Q: An isoleucine, a branched and oily residue, sits in a loop of lactoylglutathione lyase, our target. How are mutations in a nanobody against this protein judged?

The target sequence is: MKPFLEHLNMTSTDVDETVRFLMTAMPEFSIRGAGGGEKAQRWVHVGTDDSYLCIEDRGATERGPHRPYVHPGMNHMGFVVSDSAALAKRMQEAGYKQGAKYLDHPHRHRYYFFDHDGNEYEFVEYFSEDPSEKNKYES

The starting nanobody is: QLQLVESGGGLVQAGGSMRLSCAASRNIISDEVGWHRQAPGKQRELVAKIYYGAANYADSVKGRFTISRDNTKNTVYLQMNSLKVEDTAVYYCAAYDMRAGKTYWGQGTQVTVSS

Co-folded model of the target and the binder:
């Protein structure tokens, strides 16, 4: 088996809202499991059979001082999706803050949205199955 | 504890329509709720699921089935149109309670599609 990104673990100020963001964007995701609660940090795993995000409640009520693209750390997360235009419409109708969009590349479209904690997500749809076209850095 | 009760199943002609209901014993706004089906001799399969306004469907039912919810009645529906004989199965409602970490199942309702 080749290595792949199996999961990402993150803290949220509102676990349910992060899960709602992810599943609004990607209805193909499912809640794989959940636990914790009154006596332990609440957690939810959301994703597919092969990969997921672990969303944890650590008692935080606001985002910390980390500034993406300025401080070392994560800037955004990227996901491959099958219908990026429909995704964007769902996210806009749900009231999520939209970031950049790039619709000019011949083999892919990209949309960016922010969750309630200010985390940035990239959603990319590819229009080619040829690796030389999918992975091409020049437009 | 969450109890789920399915209703609305029965006999229907191919090409016809039927609406299933899943009534919950409590508020299910924060639950992932879905319909599964099991035909004789087959494994149970997901048909449709909904979480808030986000719905997802099995390929075999896309465009024909619609899942929806009425939060004022704690009820989730499955509208089945253009029914095929292959849709014949026992249909189960399931809800995943993220706070309990548990899946709750109804007892199922039979749907029989005749040619």
């Amino acid at each position: 088996m080749k290595p792949f990104l199996e999961h990402l673990n993150m803290t949220s100020t509102d676990v349910d809202e992060t899960v709602r963001f992810l599943m609004t964007a990607m209805p193909e995701f499912s809640i794989r499991g959940a636990g914790g609660g009154e006596k332990a940090q609440r957690w939810v795993h959301v994703g597919t059979d092969d990969s997921y995000l672990c969303i944890e409640d650590r008692g935080a009520t606001e985002r910390g001082p980390h500034r993406p693209y300025v401080h070392p750390g994560m800037n955004h997360m990227g996901f491959v999706v099958s219908d990026s235009a429909a995704l964007a419409k769902r996210m806009q109708e749900a009231g999520y803050k939209q970031g950049a969009k790039y619709l000019d590349h011949p083999h892919r479209h990209r949309y960016y949205f922010f969750d309630h904690d200010g985390n940035e997500y990239e959603f990319v749809e590819y229009f080619s199955e040829d690796p030389s076209e999918k992975n091409k850095y020049e437009s | 504890q969450l109890q789920l009760v399915e209703s609305g199943g029965g006999l229907v002609q191919a090409g016809g329509s039927m609406r299933l209901s899943c009534a919950a014993s409590r508020n299910i706004i924060s639950d992932e709720v879905g319909w599964h089906r099991q035909a004789p001799g087959k494994q149970r399969e997901l048909v449709a699921k909904i979480y808030y306004g986000a719905a997802n469907y099995a390929d075999s039912v896309k465009g024909r089935f619609t899942i929806s919810r009425d939060n004022t009645k704690n009820t989730v529906y499955l509208q089945m149109n253009s029914l095929k004989v292959e849709d014949t199965a026992v249909y189960y409602c399931a809800a995943y309670d993220m706070r309990a970490g548990k899946t709750y199942w109804g007892q199922g309702t039979q749907v029989t599609v005749s040619s």

A: Every structure and every change in binding here is computed, with nothing measured in a lab. Numbering runs sequentially along each chain and follows no antibody scheme.

Q: The first trial pairs Y51M in CDR2 with M98F in CDR3. What happens?

A: The pair comes out behind in the prediction. Neither this variant nor the starting nanobody can be placed reliably on the target, so contacts offer no explanation. The start remains the running best.

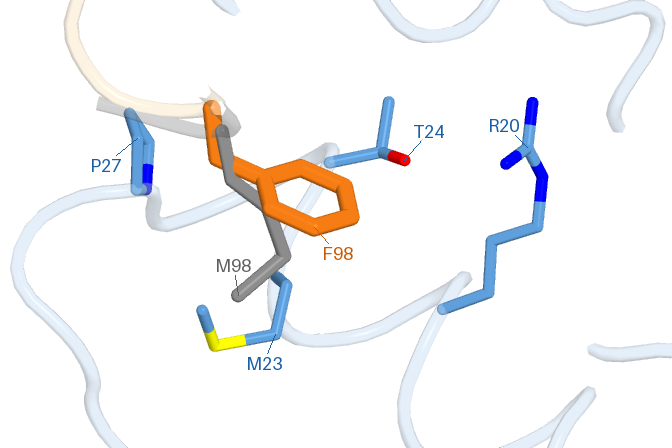
M98F, with the old binder laid onto the new pose, showing the old side chain in gray, the new in orange and target Arg20, Met23, Thr24 and Pro27 in blue. Each close-up shows one of several predicted models, with close polar atoms joined by dashes; only those that persist from model to model count as bonds in the text.

Q: What about N56Y in CDR2?

A: It is predicted to bind better and becomes the running best. With Asn56 the placement was uncertain, whereas Tyr56 rests against target Pro27 and Glu28. Aromatic rings pair well with proline, which may help the nanobody settle on this loop.

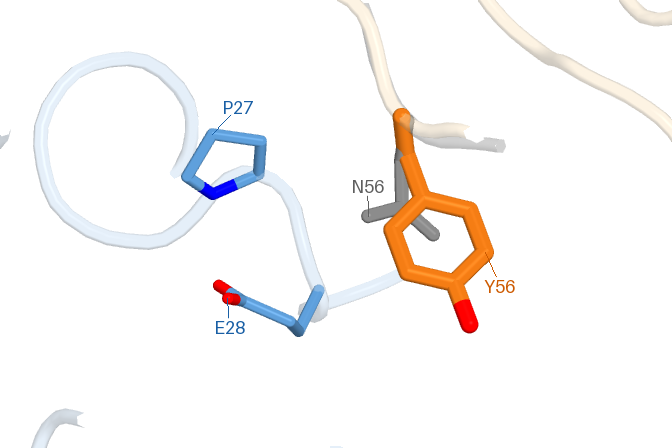
N56Y beside target Pro27 and Glu28.

Q: How does M98K fare?

A: It is predicted to bind worse and is dropped. The binder's Met98 lies against target Ile31 and Val44, while the lysine variant has no dependable placement. A charge probably suits that nonpolar patch poorly.

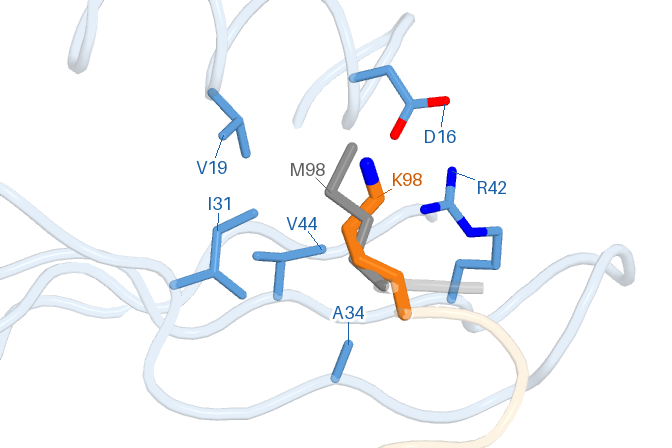
M98K with target Asp16, Val19, Ile31 and Val44.

Q: And K49Y together with R99I?

A: That trial comes out far behind in the prediction. In the running best, Lys49 hydrogen-bonds to target Ser30 and the backbone of Pro27 and Phe29. The binder's Arg99 forms a salt bridge with target Asp16, though it also nears the like-charged Arg42. The variant cannot be placed with confidence. Losing those polar links is a plausible cause, but neither mutation can be blamed alone.

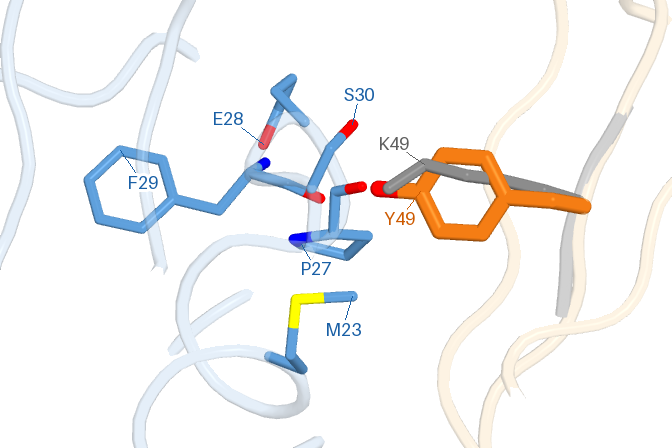
K49Y, with the variant laid onto the earlier design's pose, near target Pro27, Phe29 and Ser30.

Q: What does Y51F do?

A: It is predicted to be advantageous and joins N56Y in the running best. Old and new rings both nestle against target Val19, Arg20, Met23 and Ile31. That surface is largely nonpolar, so shedding the hydroxyl may spare the cost of burying a polar group.

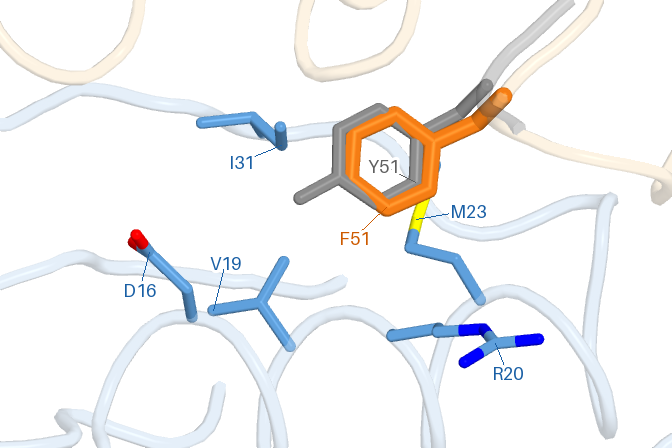
Y51F among target Val19, Arg20, Met23 and Ile31.

Q: How about E32W in CDR1?

A: The variant is predicted to bind far worse. The binder's Glu32 touches target Ile31 and hydrogen-bonds to its backbone; with tryptophan, no trustworthy arrangement emerges. The large ring may simply not fit.

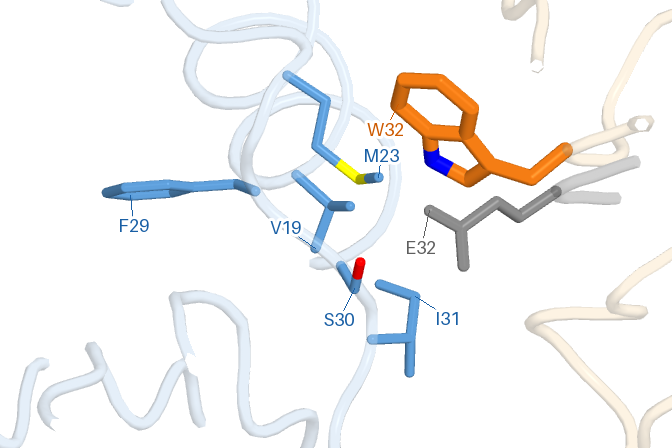
E32W near target Met23, Ser30 and Ile31.

Q: What comes of Y52F?

A: It falls behind in the prediction, so Tyr52 stays. Either ring leans on target Arg20, but the binder's Glu32 loses its packing against target Ile31. The hydroxyl seems useful here, although the contacts do not show why.

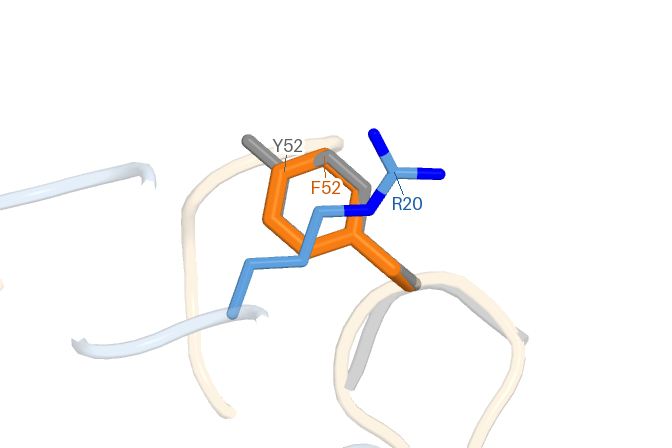
Y52F beside target Arg20.

Q: And Y96N in CDR3?

A: It is predicted to be tolerated, with no real gain, so the running best keeps Tyr96. That tyrosine contacts target Ile31 and Gly33 and hydrogen-bonds to the Ala34 backbone. Asparagine still touches Ile31 and bonds to its backbone instead, which may be an even trade.

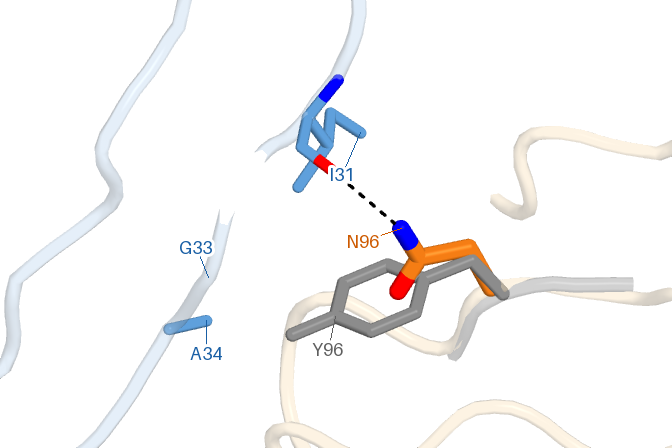
Y96N with target Ile31, Gly33 and Ala34.

Q: What is the result for T103L?

A: It comes out ahead in the prediction and is carried forward with N56Y and Y51F. Neither threonine nor leucine makes lasting contact with the target from this CDR3 position, so the contacts leave the gain unexplained.

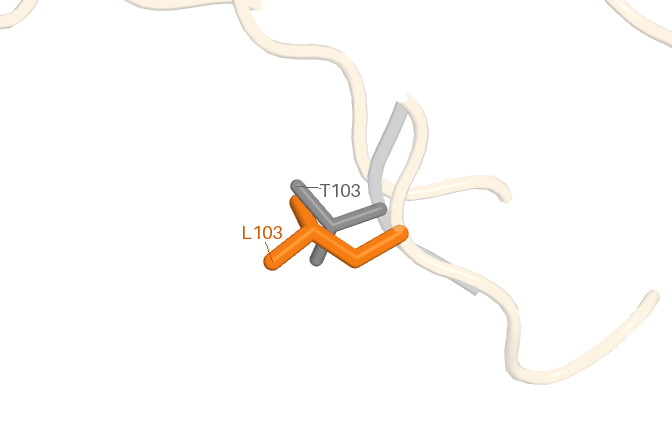
T103L, with no target residue close enough to be drawn.

Q: How does G101F, in the same loop, turn out?

A: It is predicted to be very damaging. The binder's Gly101 only grazes target Ala34, and with phenylalanine the placement becomes uncertain. There may be no room for a ring, or the loop may need glycine's flexible backbone.

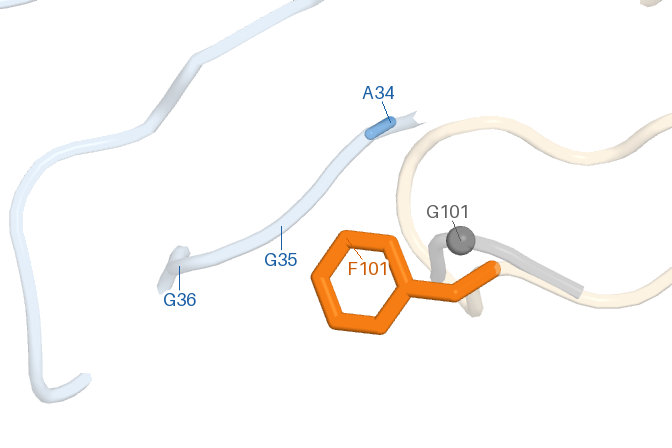
G101F near target Ala34, Gly35 and Gly36.

Q: What about A54F in CDR2?

A: This one lands far behind in the prediction. The methyl group of the binder's Ala54 tucks against target Pro27, while the phenylalanine variant finds no reliable position. That suggests a snug spot.

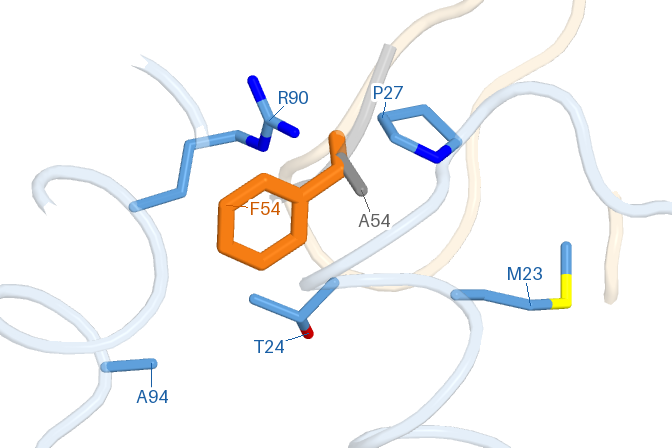
A54F near target Met23, Thr24 and Pro27.

Q: What happens with Y52E?

A: Binding is predicted to be much worse. Glu52 forms a salt bridge with target Arg20, where tyrosine had rested, but the nanobody shifts. Its Glu32 loses both packing and backbone bonding with target Ile31, and its Lys49 lets go of target Ser30. New hydrogen bonds link binder Glu32 to target Ser30 and binder Tyr96 to target Arg42, while binder Glu45 approaches the like-charged target Asp49. The salt bridge apparently cannot repay the lost ring and the disturbed fit.

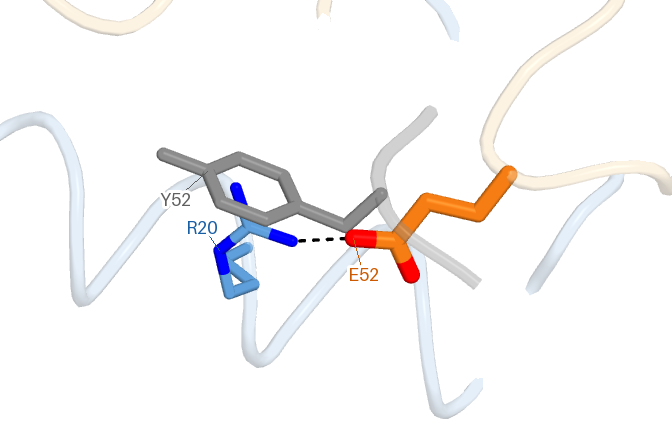
Y52E beside target Arg20.

Q: How do A55P and M98Y fare together?

A: They are predicted to bind better, and both enter the running best. Binder position 55 just brushes target Pro27 either way. The binder's Met98 contacted target Asp16, Val19, Ile31 and Val44, with a backbone hydrogen bond to Arg42. Its replacement, Tyr98, covers target Ile31, Ala34 and Val44 and hydrogen-bonds to Asp16.

Meanwhile, binder Glu32 loses its packing with target Ile31, and binder Tyr96 loses its links to target Gly33 and Ala34. Tyrosine plausibly suits a nonpolar patch with an acidic rim, and proline may stiffen CDR2, but the trial does not separate them.

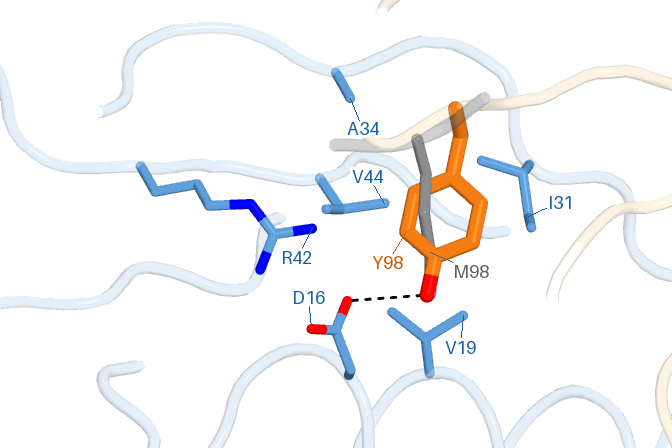
M98Y with target Asp16, Ile31, Ala34 and Val44.

Q: And E32Y?

A: It comes out far behind in the prediction. The binder's Glu32 now touches target Met23 and bonds to the Ile31 backbone. Tyrosine keeps both and adds packing with target Ser30 and Ile31, but the nanobody moves. Its Lys49, Phe51 and Tyr98 lose their links to target Ser30, Ile31 and Asp16, respectively, despite new contacts elsewhere. As with tryptophan, bulk is the likely problem.

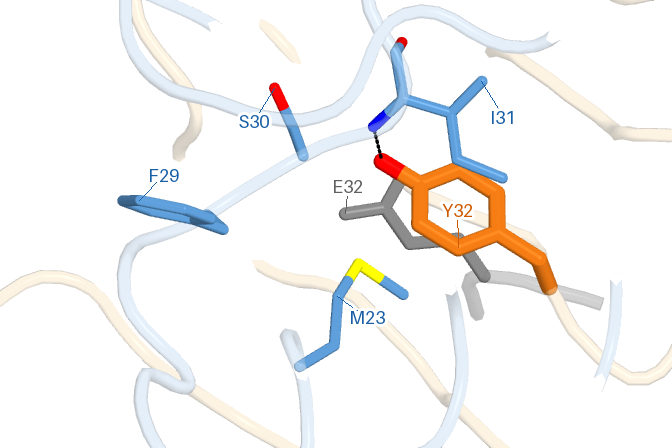
E32Y among target Met23, Phe29, Ser30 and Ile31.

Q: What does E32Q give?

A: The prediction is about level, and Glu32 stays. Glutamine keeps the bond to the target's Ile31 backbone and lies against Ile31 in place of Met23, while binder Tyr96 regains target Gly33. The negative charge appears dispensable.

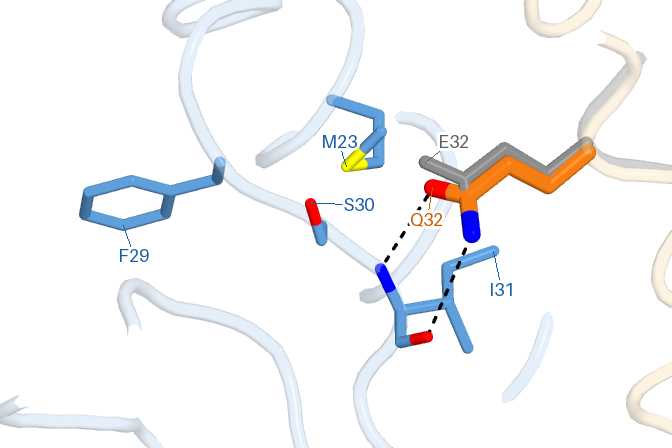
E32Q with target Met23, Phe29, Ser30 and Ile31.

Q: How about A54N?

A: It is predicted to be severely damaging. Asparagine trades alanine's contact with target Pro27 for packing and a hydrogen bond with Thr24. Binder Glu32 also loses target Met23, and binder Phe51 loses target Arg20. Taken with A54F, this suggests that staying small matters more here than adding a bond.

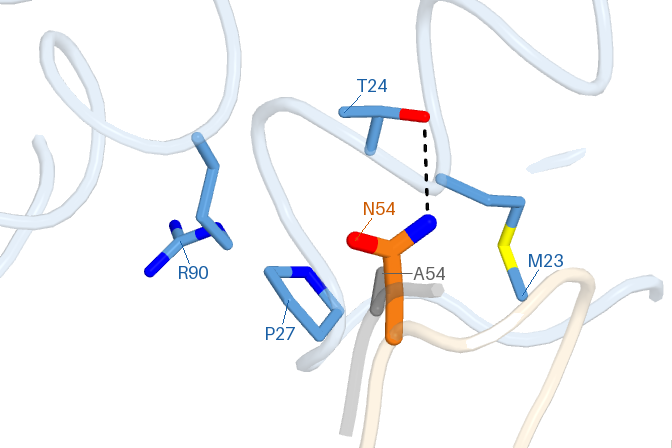
A54N near target Met23, Thr24 and Pro27.

Q: What of F51Q combined with Y96S?

A: The pair is predicted to bind far worse. In the running best, Phe51 meets target Val19, Arg20, Met23 and Ile31, and the binder's Tyr96 also touches Ile31. Without those rings, the complex has no clear arrangement. Since position 96 accepted asparagine, F51Q is the likelier cause, though serine is untested alone.

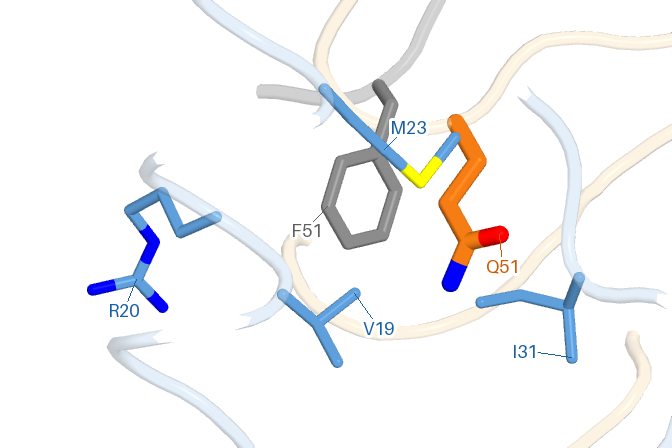
F51Q among target Val19, Arg20, Met23 and Ile31.

Q: And E32L?

A: It is predicted to be tolerated, leaving the running best unchanged. Leucine only skims target Met23 and lacks glutamate's bond to the Ile31 backbone, and binder Lys49 loses its bond to target Ser30. Size therefore seems to matter more at this position than hydrogen bonding.

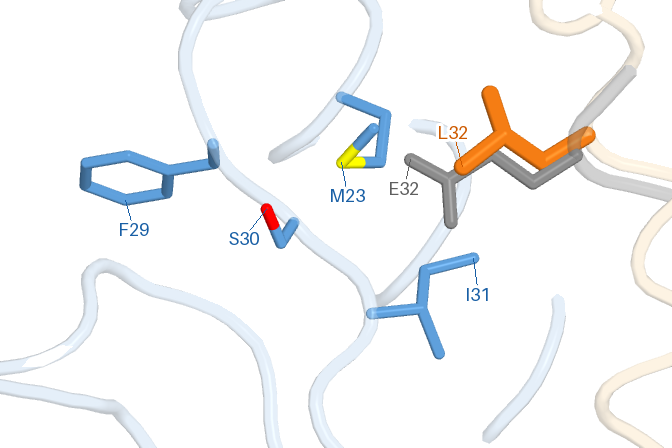
E32L near target Met23, Phe29, Ser30 and Ile31.

Q: Which design is best overall?

A: The one carrying Y51F, A55P, N56Y, M98Y and T103L. It is predicted to bind far better than the start, and its interface is modelled with confidence.

Its sequence is: QLQLVESGGGLVQAGGSMRLSCAASRNIISDEVGWHRQAPGKQRELVAKIFYGAPYYADSVKGRFTISRDNTKNTVYLQMNSLKVEDTAVYYCAAYDYRAGKLYWGQGTQVTVSS

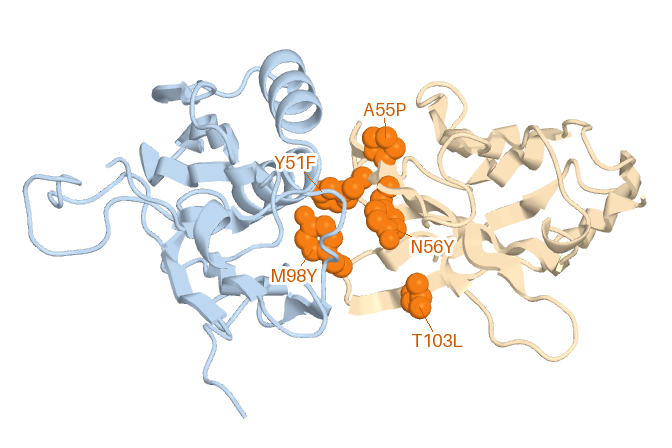
The whole final complex, with the target pale blue, the binder pale orange and side chains that differ from the start as orange spheres.

Q: What does this target want from a binder?

A: The predictions favor aromatic cover over the target's Ile31 and its surroundings. In CDR2, that means Phe51 on the patch formed by target Val19, Met23 and Ile31, tyrosine at 52 along target Arg20, and tyrosine at 56 against target Pro27 and Glu28. In CDR3, they favor Tyr98 reaching from target Ile31 and Val44 to Asp16, at least alongside the binder's Pro55. Leucine at binder position 103 helps for no evident reason.

The binder's Lys49 and Arg99 supply polar links and look worth keeping, though they are only tested together. Its position 96 accepts tyrosine or asparagine, and position 32 takes glutamate, glutamine or leucine. The predictions argue against large rings at 32, bigger replacements for the binder's Ala54 and Gly101, lysine at 98, and exchanging the ring at 52 for a salt bridge.